The target is a bacterial DUF2442 domain-containing protein.

Target sequence: MVTGTKQRIEKMKVKRYKIQHSIDEYTFPKEAYIHDVTFDEKYMHVELTDERVISIPLMWIPTLYNAPGENRRKFEISQDRRMIIWDPEKSGINDEINVVDYLGPTRADAETGSVVYTPYAAGKQVAEAKTKKKKN

Starting minibinder: SRPFSPENLALIAELEAALERLRNSGSARRQKLYGYVDESYQNALAKYQNGRISAESFRDSLRRKLERIAKA

None of these binders was made or tested, so every structure and binding effect below is a prediction.

The first mutant combined G51Y and S57Y. The binder's loop residue G51 only grazed target T106 and R107, while S57, in helix 3, hydrogen-bonded to target N98 and D101. Computed binding fell sharply. The mutant could not be placed on the target with confidence, so there were no new contacts to read. A tyrosine may simply be too large for the space where the serine made its hydrogen bonds.

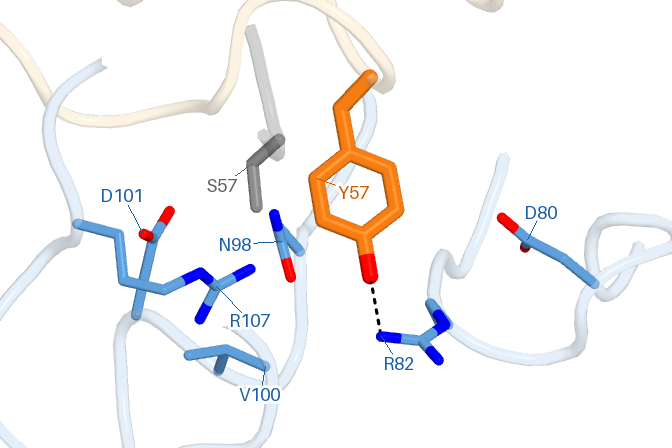
S57Y beside target N98 and D101, with the old side chain in gray, the new one in orange and target residues in blue. Only one of the repeated predictions is pictured each time, with dashes for its possible hydrogen bonds; a bond that most other predictions lack is treated as absent in the text.

Mutant 2 paired R2K with G51H. In the binder's N-terminal loop, R2 rested against target A108, and G51 brushed T106 and R107. Computed binding hardly moved, so the starting design remained the running best. Both new side chains lightly touched A108, and H51 also reached T106, which suggests that these marginal contacts mattered little.

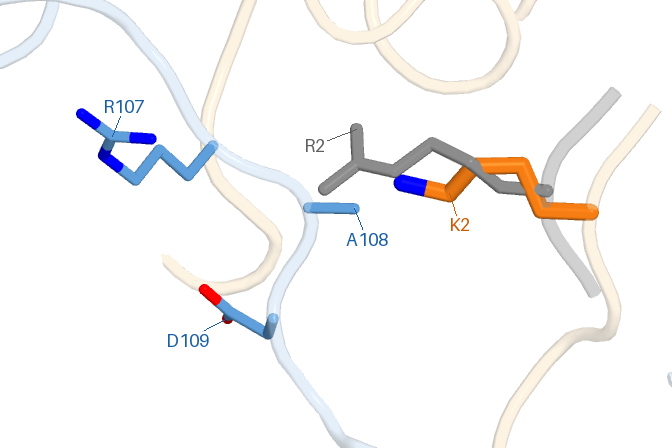
R2K near target R107, A108 and D109.

Mutant 3 carried N43H, R52Q, I53L and E56M. N43, in helix 2, skimmed target N94. In the following loop, the R52 backbone hydrogen-bonded to target T106 and I53 packed against D101, while E56 in helix 3 formed a salt bridge with R82. Computed binding went down. All four replacements made only glancing contacts, and the binder shifted, losing its K32 salt bridge to target E89. The cost probably came from loosening several contacts at once.

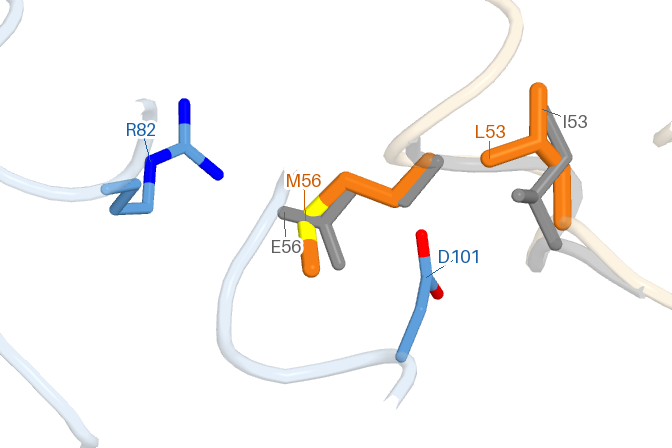
I53L and E56M near target R82 and D101, with the old binder overlaid on the new pose.

Mutant 4 introduced G51Y and A55Y. G51 had its faint contact with target T106 and R107, and A55, in helix 3, just reached D109 and E111. Computed binding went up, making this the running best. Y51 packed against target T112 and Y55 against E111, so the rings plausibly covered surface that the small residues had left open. The gain came despite a shift that broke the salt bridges of binder K32 and E56 and brought D60 near the like-charged target D80. Since G51Y was tolerated here, S57Y became the likelier culprit in mutant 1.

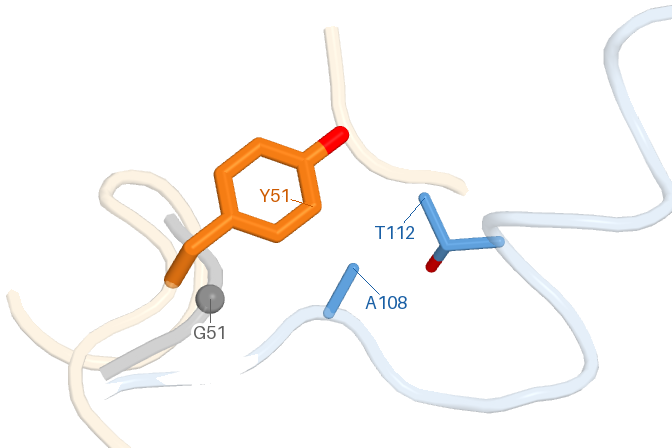
G51Y near target A108 and T112.

Next came F4W with I53F. Binder F4 had no stable contact with the target, and I53 lay against target D101. The result was a drop in computed binding. W4 still made no lasting contact, while F53 packed against target M83 and E96 in a different binding pose. As with leucine earlier, the D101 packing was lost, hinting that the shape of isoleucine suited this spot.

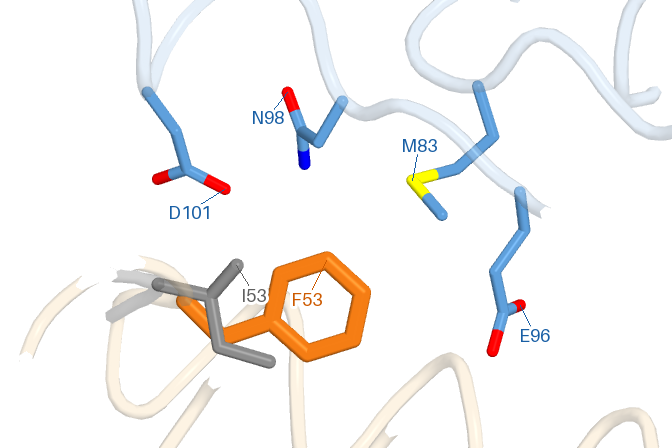
I53F with target M83, E96, N98 and D101, the old binder superimposed on the new pose.

Mutant 6 made four mutations: E16I, E39R, K47D and R64V. E16, in helix 1, did not engage the target. In helix 2, E39 hydrogen-bonded to target N94 and K47 paired with D95, while R64 in helix 3 lay on I85 and formed a salt bridge with E96. Computed binding declined. The binder adopted a different pose, with V64 against target M83, I85 and E96, R39 scarcely reaching N94, and D47 out of contact. Giving up positive partners for the acidic D95 and E96 may have outweighed the valine's packing.

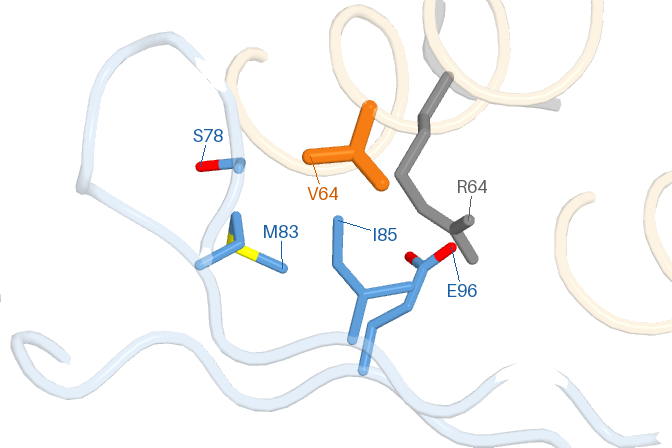
R64V among target S78, M83, I85 and E96.

In mutant 7 the mutations were L9E, I12V, E39D and N43D. L9 and I12 in helix 1 had no steady partners, E39 hydrogen-bonded to target N94, and N43 now grazed D95. Computed binding stayed about level. The shorter D39 kept only a light touch on N94, and D43 placed a negative charge near D95. Binder D60 took over from S57 in hydrogen-bonding to target N98. The E39 hydrogen bond therefore looked dispensable.

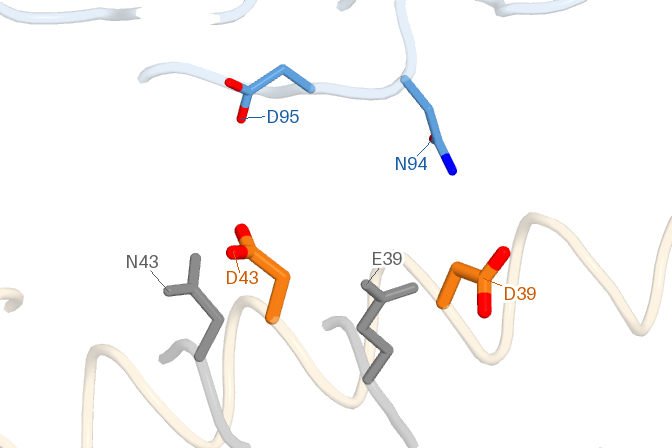
N43D and E39D beside target N94 and D95.

Mutant 8 joined S27D, at a loop position with no regular target contact, to S61R, at a helix 3 serine that hydrogen-bonded to target E96. There was no real change in computed binding. R61 formed salt bridges with target E96 and D101, as might be expected on an acidic surface. However, the binder shifted and lost hydrogen bonds from E39, S54 and S57, so gains and losses may have cancelled. The running best was still mutant 4.

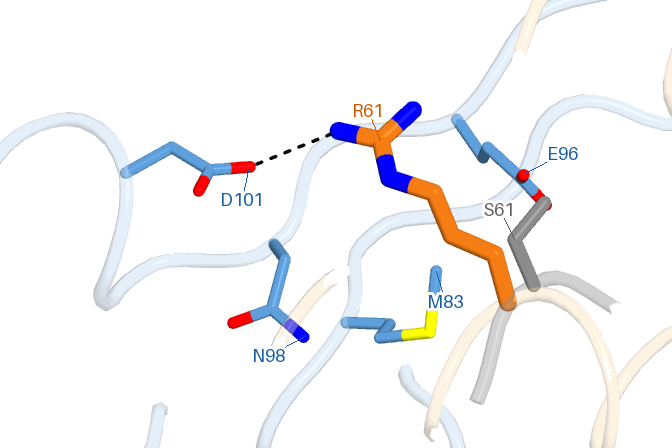
S61R with target M83, E96, N98 and D101.

Mutant 9 contained E16Y, S40Y, L45D and R64F. E16 and L45 had no steady target contacts, S40 in helix 2 brushed target N94, and R64 packed on I85 and paired with E96. Computed binding came out lower. Y40 spread across target N94, D95 and E96, hydrogen-bonding to the last, and F64 packed against M83 and I85. The added packing does not explain a loss. The missing salt bridge could have contributed, as could an aspartate in place of a leucine that may support the binder's fold.

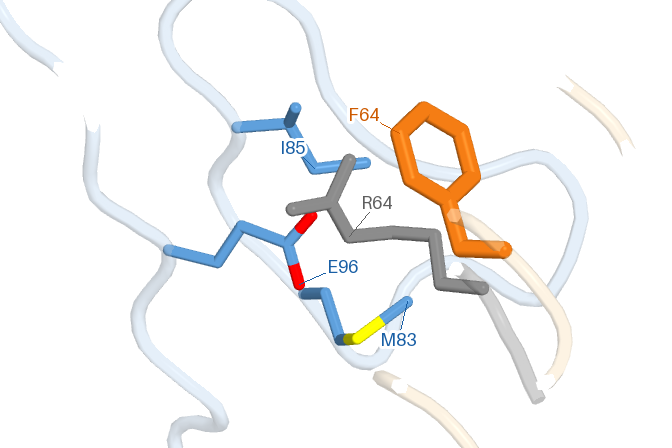
R64F next to target M83, I85 and E96.

Mutant 10 changed neighbours in helix 2, with E39I and S40A. E39 hydrogen-bonded to target N94, which S40 only skimmed. Down went computed binding. Both replacements merely grazed N94. The lost hydrogen bond is an incomplete explanation, since mutant 7 did without it, but nonpolar side chains may be a poor match for this polar patch.

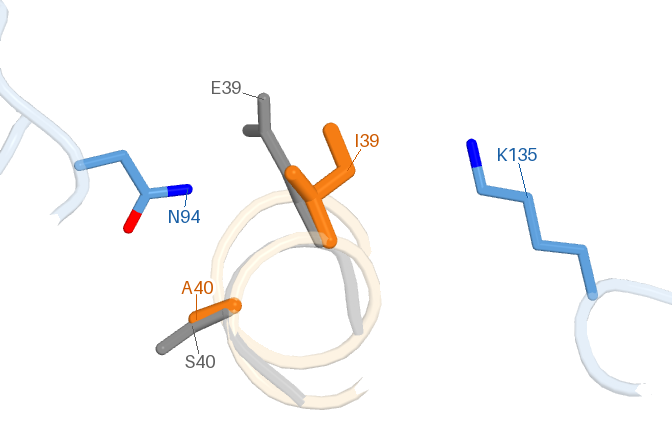
E39I and S40A with target N94 and K135, the old binder overlaid on the new pose.

Mutant 11 combined E16L with the reversion Y51G. E16 was not a contact residue, and Y51 packed against target T112. Computed binding was essentially unchanged. Neither L16 nor G51 held a contact with the target, so Y51 did not seem essential to the earlier gain, at least while Y55 was present.

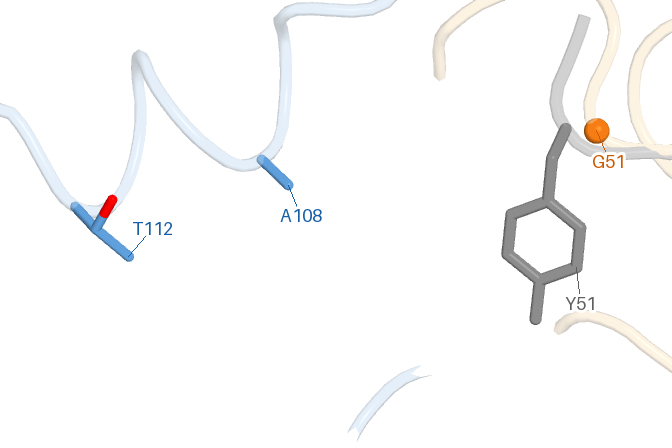
Y51G near target A108 and T112.

Mutant 12 brought A17E and Y55R. A17, in helix 1, had no lasting target contact, whereas Y55 lay against target E111. Computed binding held steady. E17 found no partner and R55 only brushed target D109. Each tyrosine had now been replaced without an evident cost, so neither could take sole credit for mutant 4, which remained the running best.

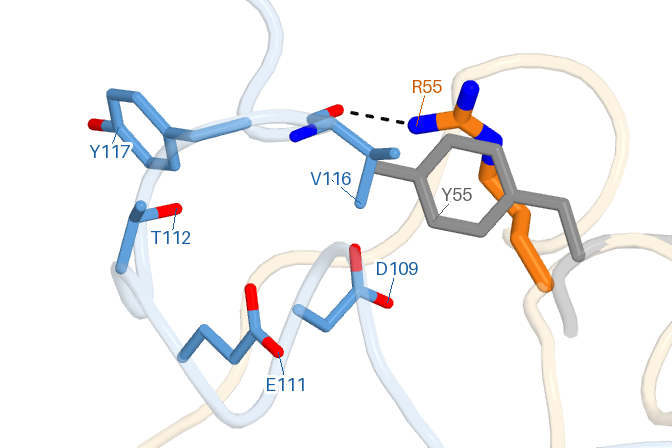
Y55R with target D109, E111, T112, V116 and Y117.

The mutations in mutant 13 were R2M and D60G. R2 no longer had a stable contact in the running best, and D60, in helix 3, sat near the like-charged target D80. Computed binding decreased. Neither new residue engaged the target. Removing a repulsion might have been expected to help, but glycine tends to destabilize helices, and this helix carried much of the interface. R2M could also have played a part.

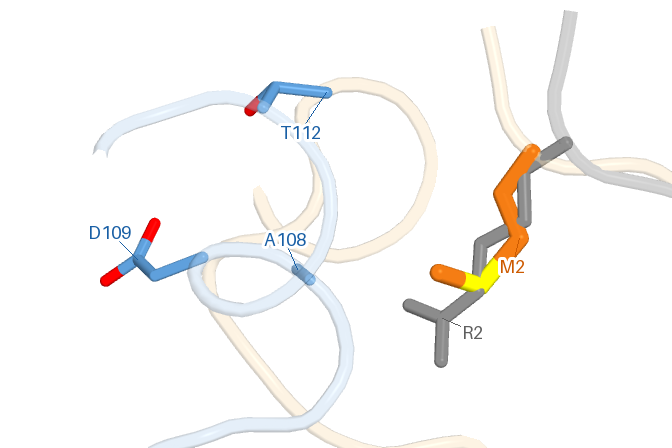
R2M near target A108, D109 and T112.

Mutant 14 altered the N-terminal loop with R2I and P3A, where neither original residue steadily touched the target. This lowered computed binding. The pose shifted, but I2 and A3 made no lasting contacts either, leaving the drop unexplained at the interface.

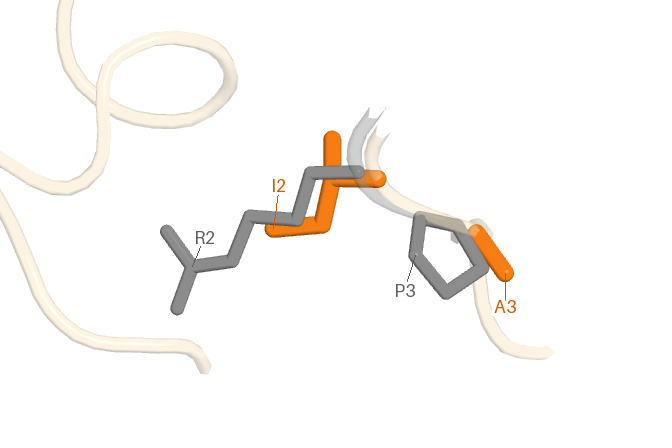
R2I and P3A, with the old binder superimposed on the new pose and no target residue close enough to draw.

Mutant 15 paired E16D in helix 1 with Y41Q in helix 2, both at positions without regular target contacts. Computed binding stayed roughly where it was. The replacements also had no steady partners, consistent with these positions contributing little directly.

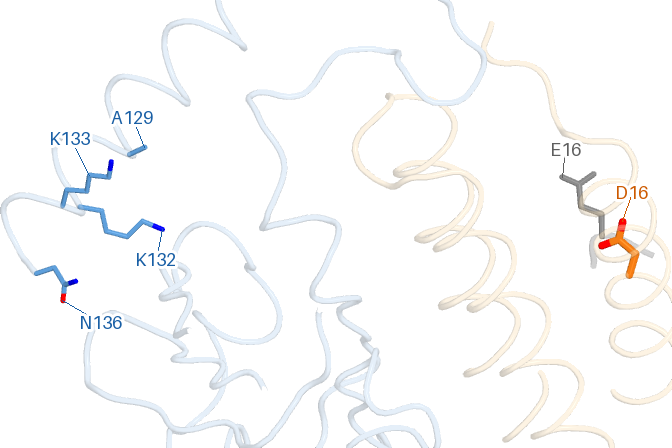
E16D with target A129, K132, K133 and N136.

Mutant 16 carried Q49R and R64Y. Q49, in helix 2, did not engage the target, while R64 lay on target I85 and formed its salt bridge with E96. Computed binding rose, and this became the running best. R49 made no stable contact, but Y64 packed against target M83 and I85. The binder shifted so that D60 hydrogen-bonded to target N98, while E39 lost its bond to N94 and S57 its bond to N98. An aromatic ring plausibly suits the hydrophobic methionine and isoleucine. Valine and phenylalanine had reached the same patch in mutants that fared worse, though, so either their accompanying mutations masked a benefit, or tyrosine itself or Q49R made the difference.

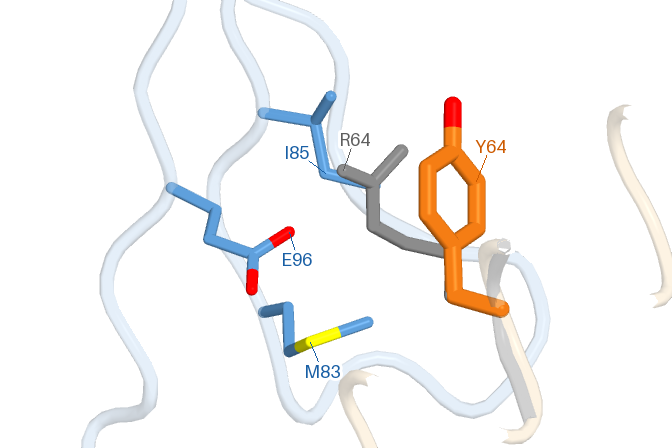
R64Y beside target M83, I85 and E96, with the old binder overlaid on the new pose.

Mutant 17 introduced N50A, S54R, Y55A and S61F. N50 had no steady target contact, and by now neither did Y55. Loop residue S54 hydrogen-bonded to target D101 through both backbone and side chain, and S61 hydrogen-bonded to E96. Computed binding went up, and all four mutations were carried forward. R54 kept the backbone bond to D101 and packed against target V100, F61 lay against E96, and the alanines stayed out of contact. Binder E39 and E56 recovered their bonds to N94 and R82, and D60 settled against M83. Broader packing by the larger side chains is a reasonable explanation, although no mutation was tried alone.

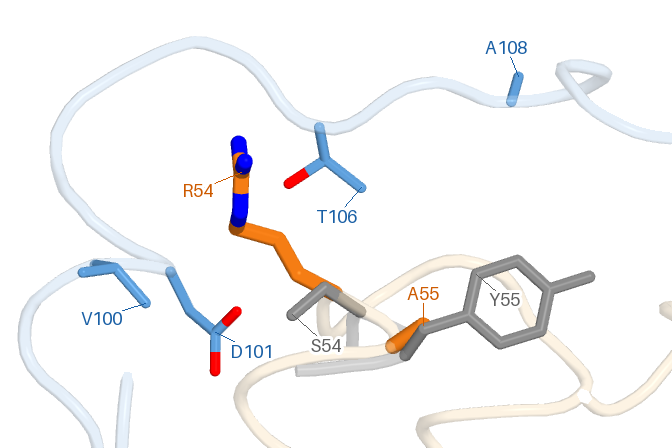
S54R and Y55A near target V100, D101, T106 and A108.

Mutant 18 combined S57D and R68F in helix 3. S57 rested against target N98 and hydrogen-bonded to D101, and R68 formed a salt bridge with D87. Computed binding dropped steeply, and no reliable pose emerged. An aspartate at 57 would probably repel D101, while phenylalanine at 68 could not pair with D87. Either might have been responsible, but both mutants that replaced S57 had lost a dependable binding mode.

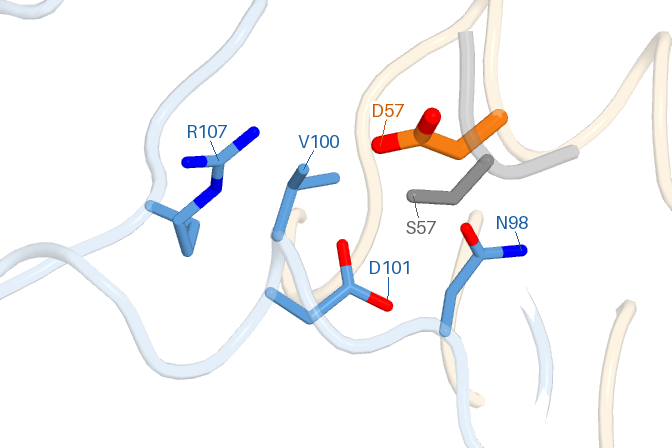
S57D among target N98, V100, D101 and R107.

Mutant 19 contained P3Y, S40W, K47V and D60Y. P3 had no steady partner, S40 grazed target N94 and E96, and K47 paired with D95. D60 sat near target D80, packed against M83 and hydrogen-bonded to N98. Computed binding went down by a wide margin. W40 packed against and hydrogen-bonded to target E96, Y60 did the same with R82, and Y3 and V47 had no stable contacts. Binder I53 and R54 lost their hold on target D101 and V100. The bulky rings may have pushed that loop away, compounding the loss of the K47 salt bridge.

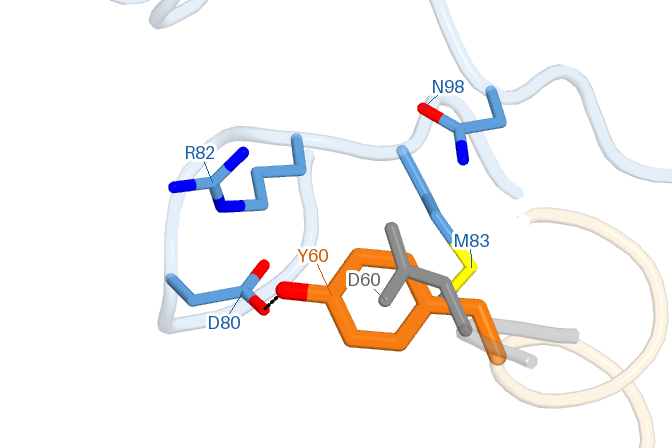
D60Y with target D80, R82, M83 and N98.

The best design overall was mutant 17, with computed binding far above that of the start. It retained Q49R, N50A, G51Y, S54R, S61F and R64Y, with position 55 back to alanine.

Final sequence: SRPFSPENLALIAELEAALERLRNSGSARRQKLYGYVDESYQNALAKYRAYRIRAESFRDFLRYKLERIAKA

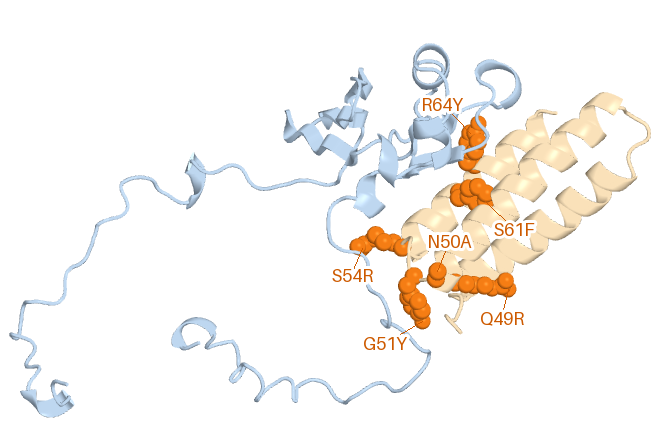
The final complex, with the target in pale blue, the binder in pale orange and side chains that differ from the start as orange spheres.

For this target, the predictions favor an interface centred on binder helix 3 and the loop before it. They favor a small serine at 57 beside target N98 and D101, isoleucine at 53 against D101, and a backbone hydrogen bond from 54 to D101, with arginine there also covering V100. Aspartate at 60 reaches target N98 and M83. Aromatic packing appears useful from Y64 on target M83 and I85 and from F61 on E96, although both arrived with other mutations. Y51, which ended up against target R107 and E111, seems optional, and position 55 needs no ring.

Around that centre, the best model matches charges: binder K32, K47, K65 and R68 pair with target E89, D95, E96 and D87, respectively, and binder E56 pairs with R82. In helix 2, Y36 lies against target P88 and E89, and a polar residue at 39 faces N94. The predictions argue against bulk or negative charge at 57, large aromatics at 40 or 60, glycine at 60, and giving up I53, K47 or R68, with the caution that each was tried only alongside other mutations. Extra contacts tended to accompany better computed binding when the binder also kept its hold around target D101.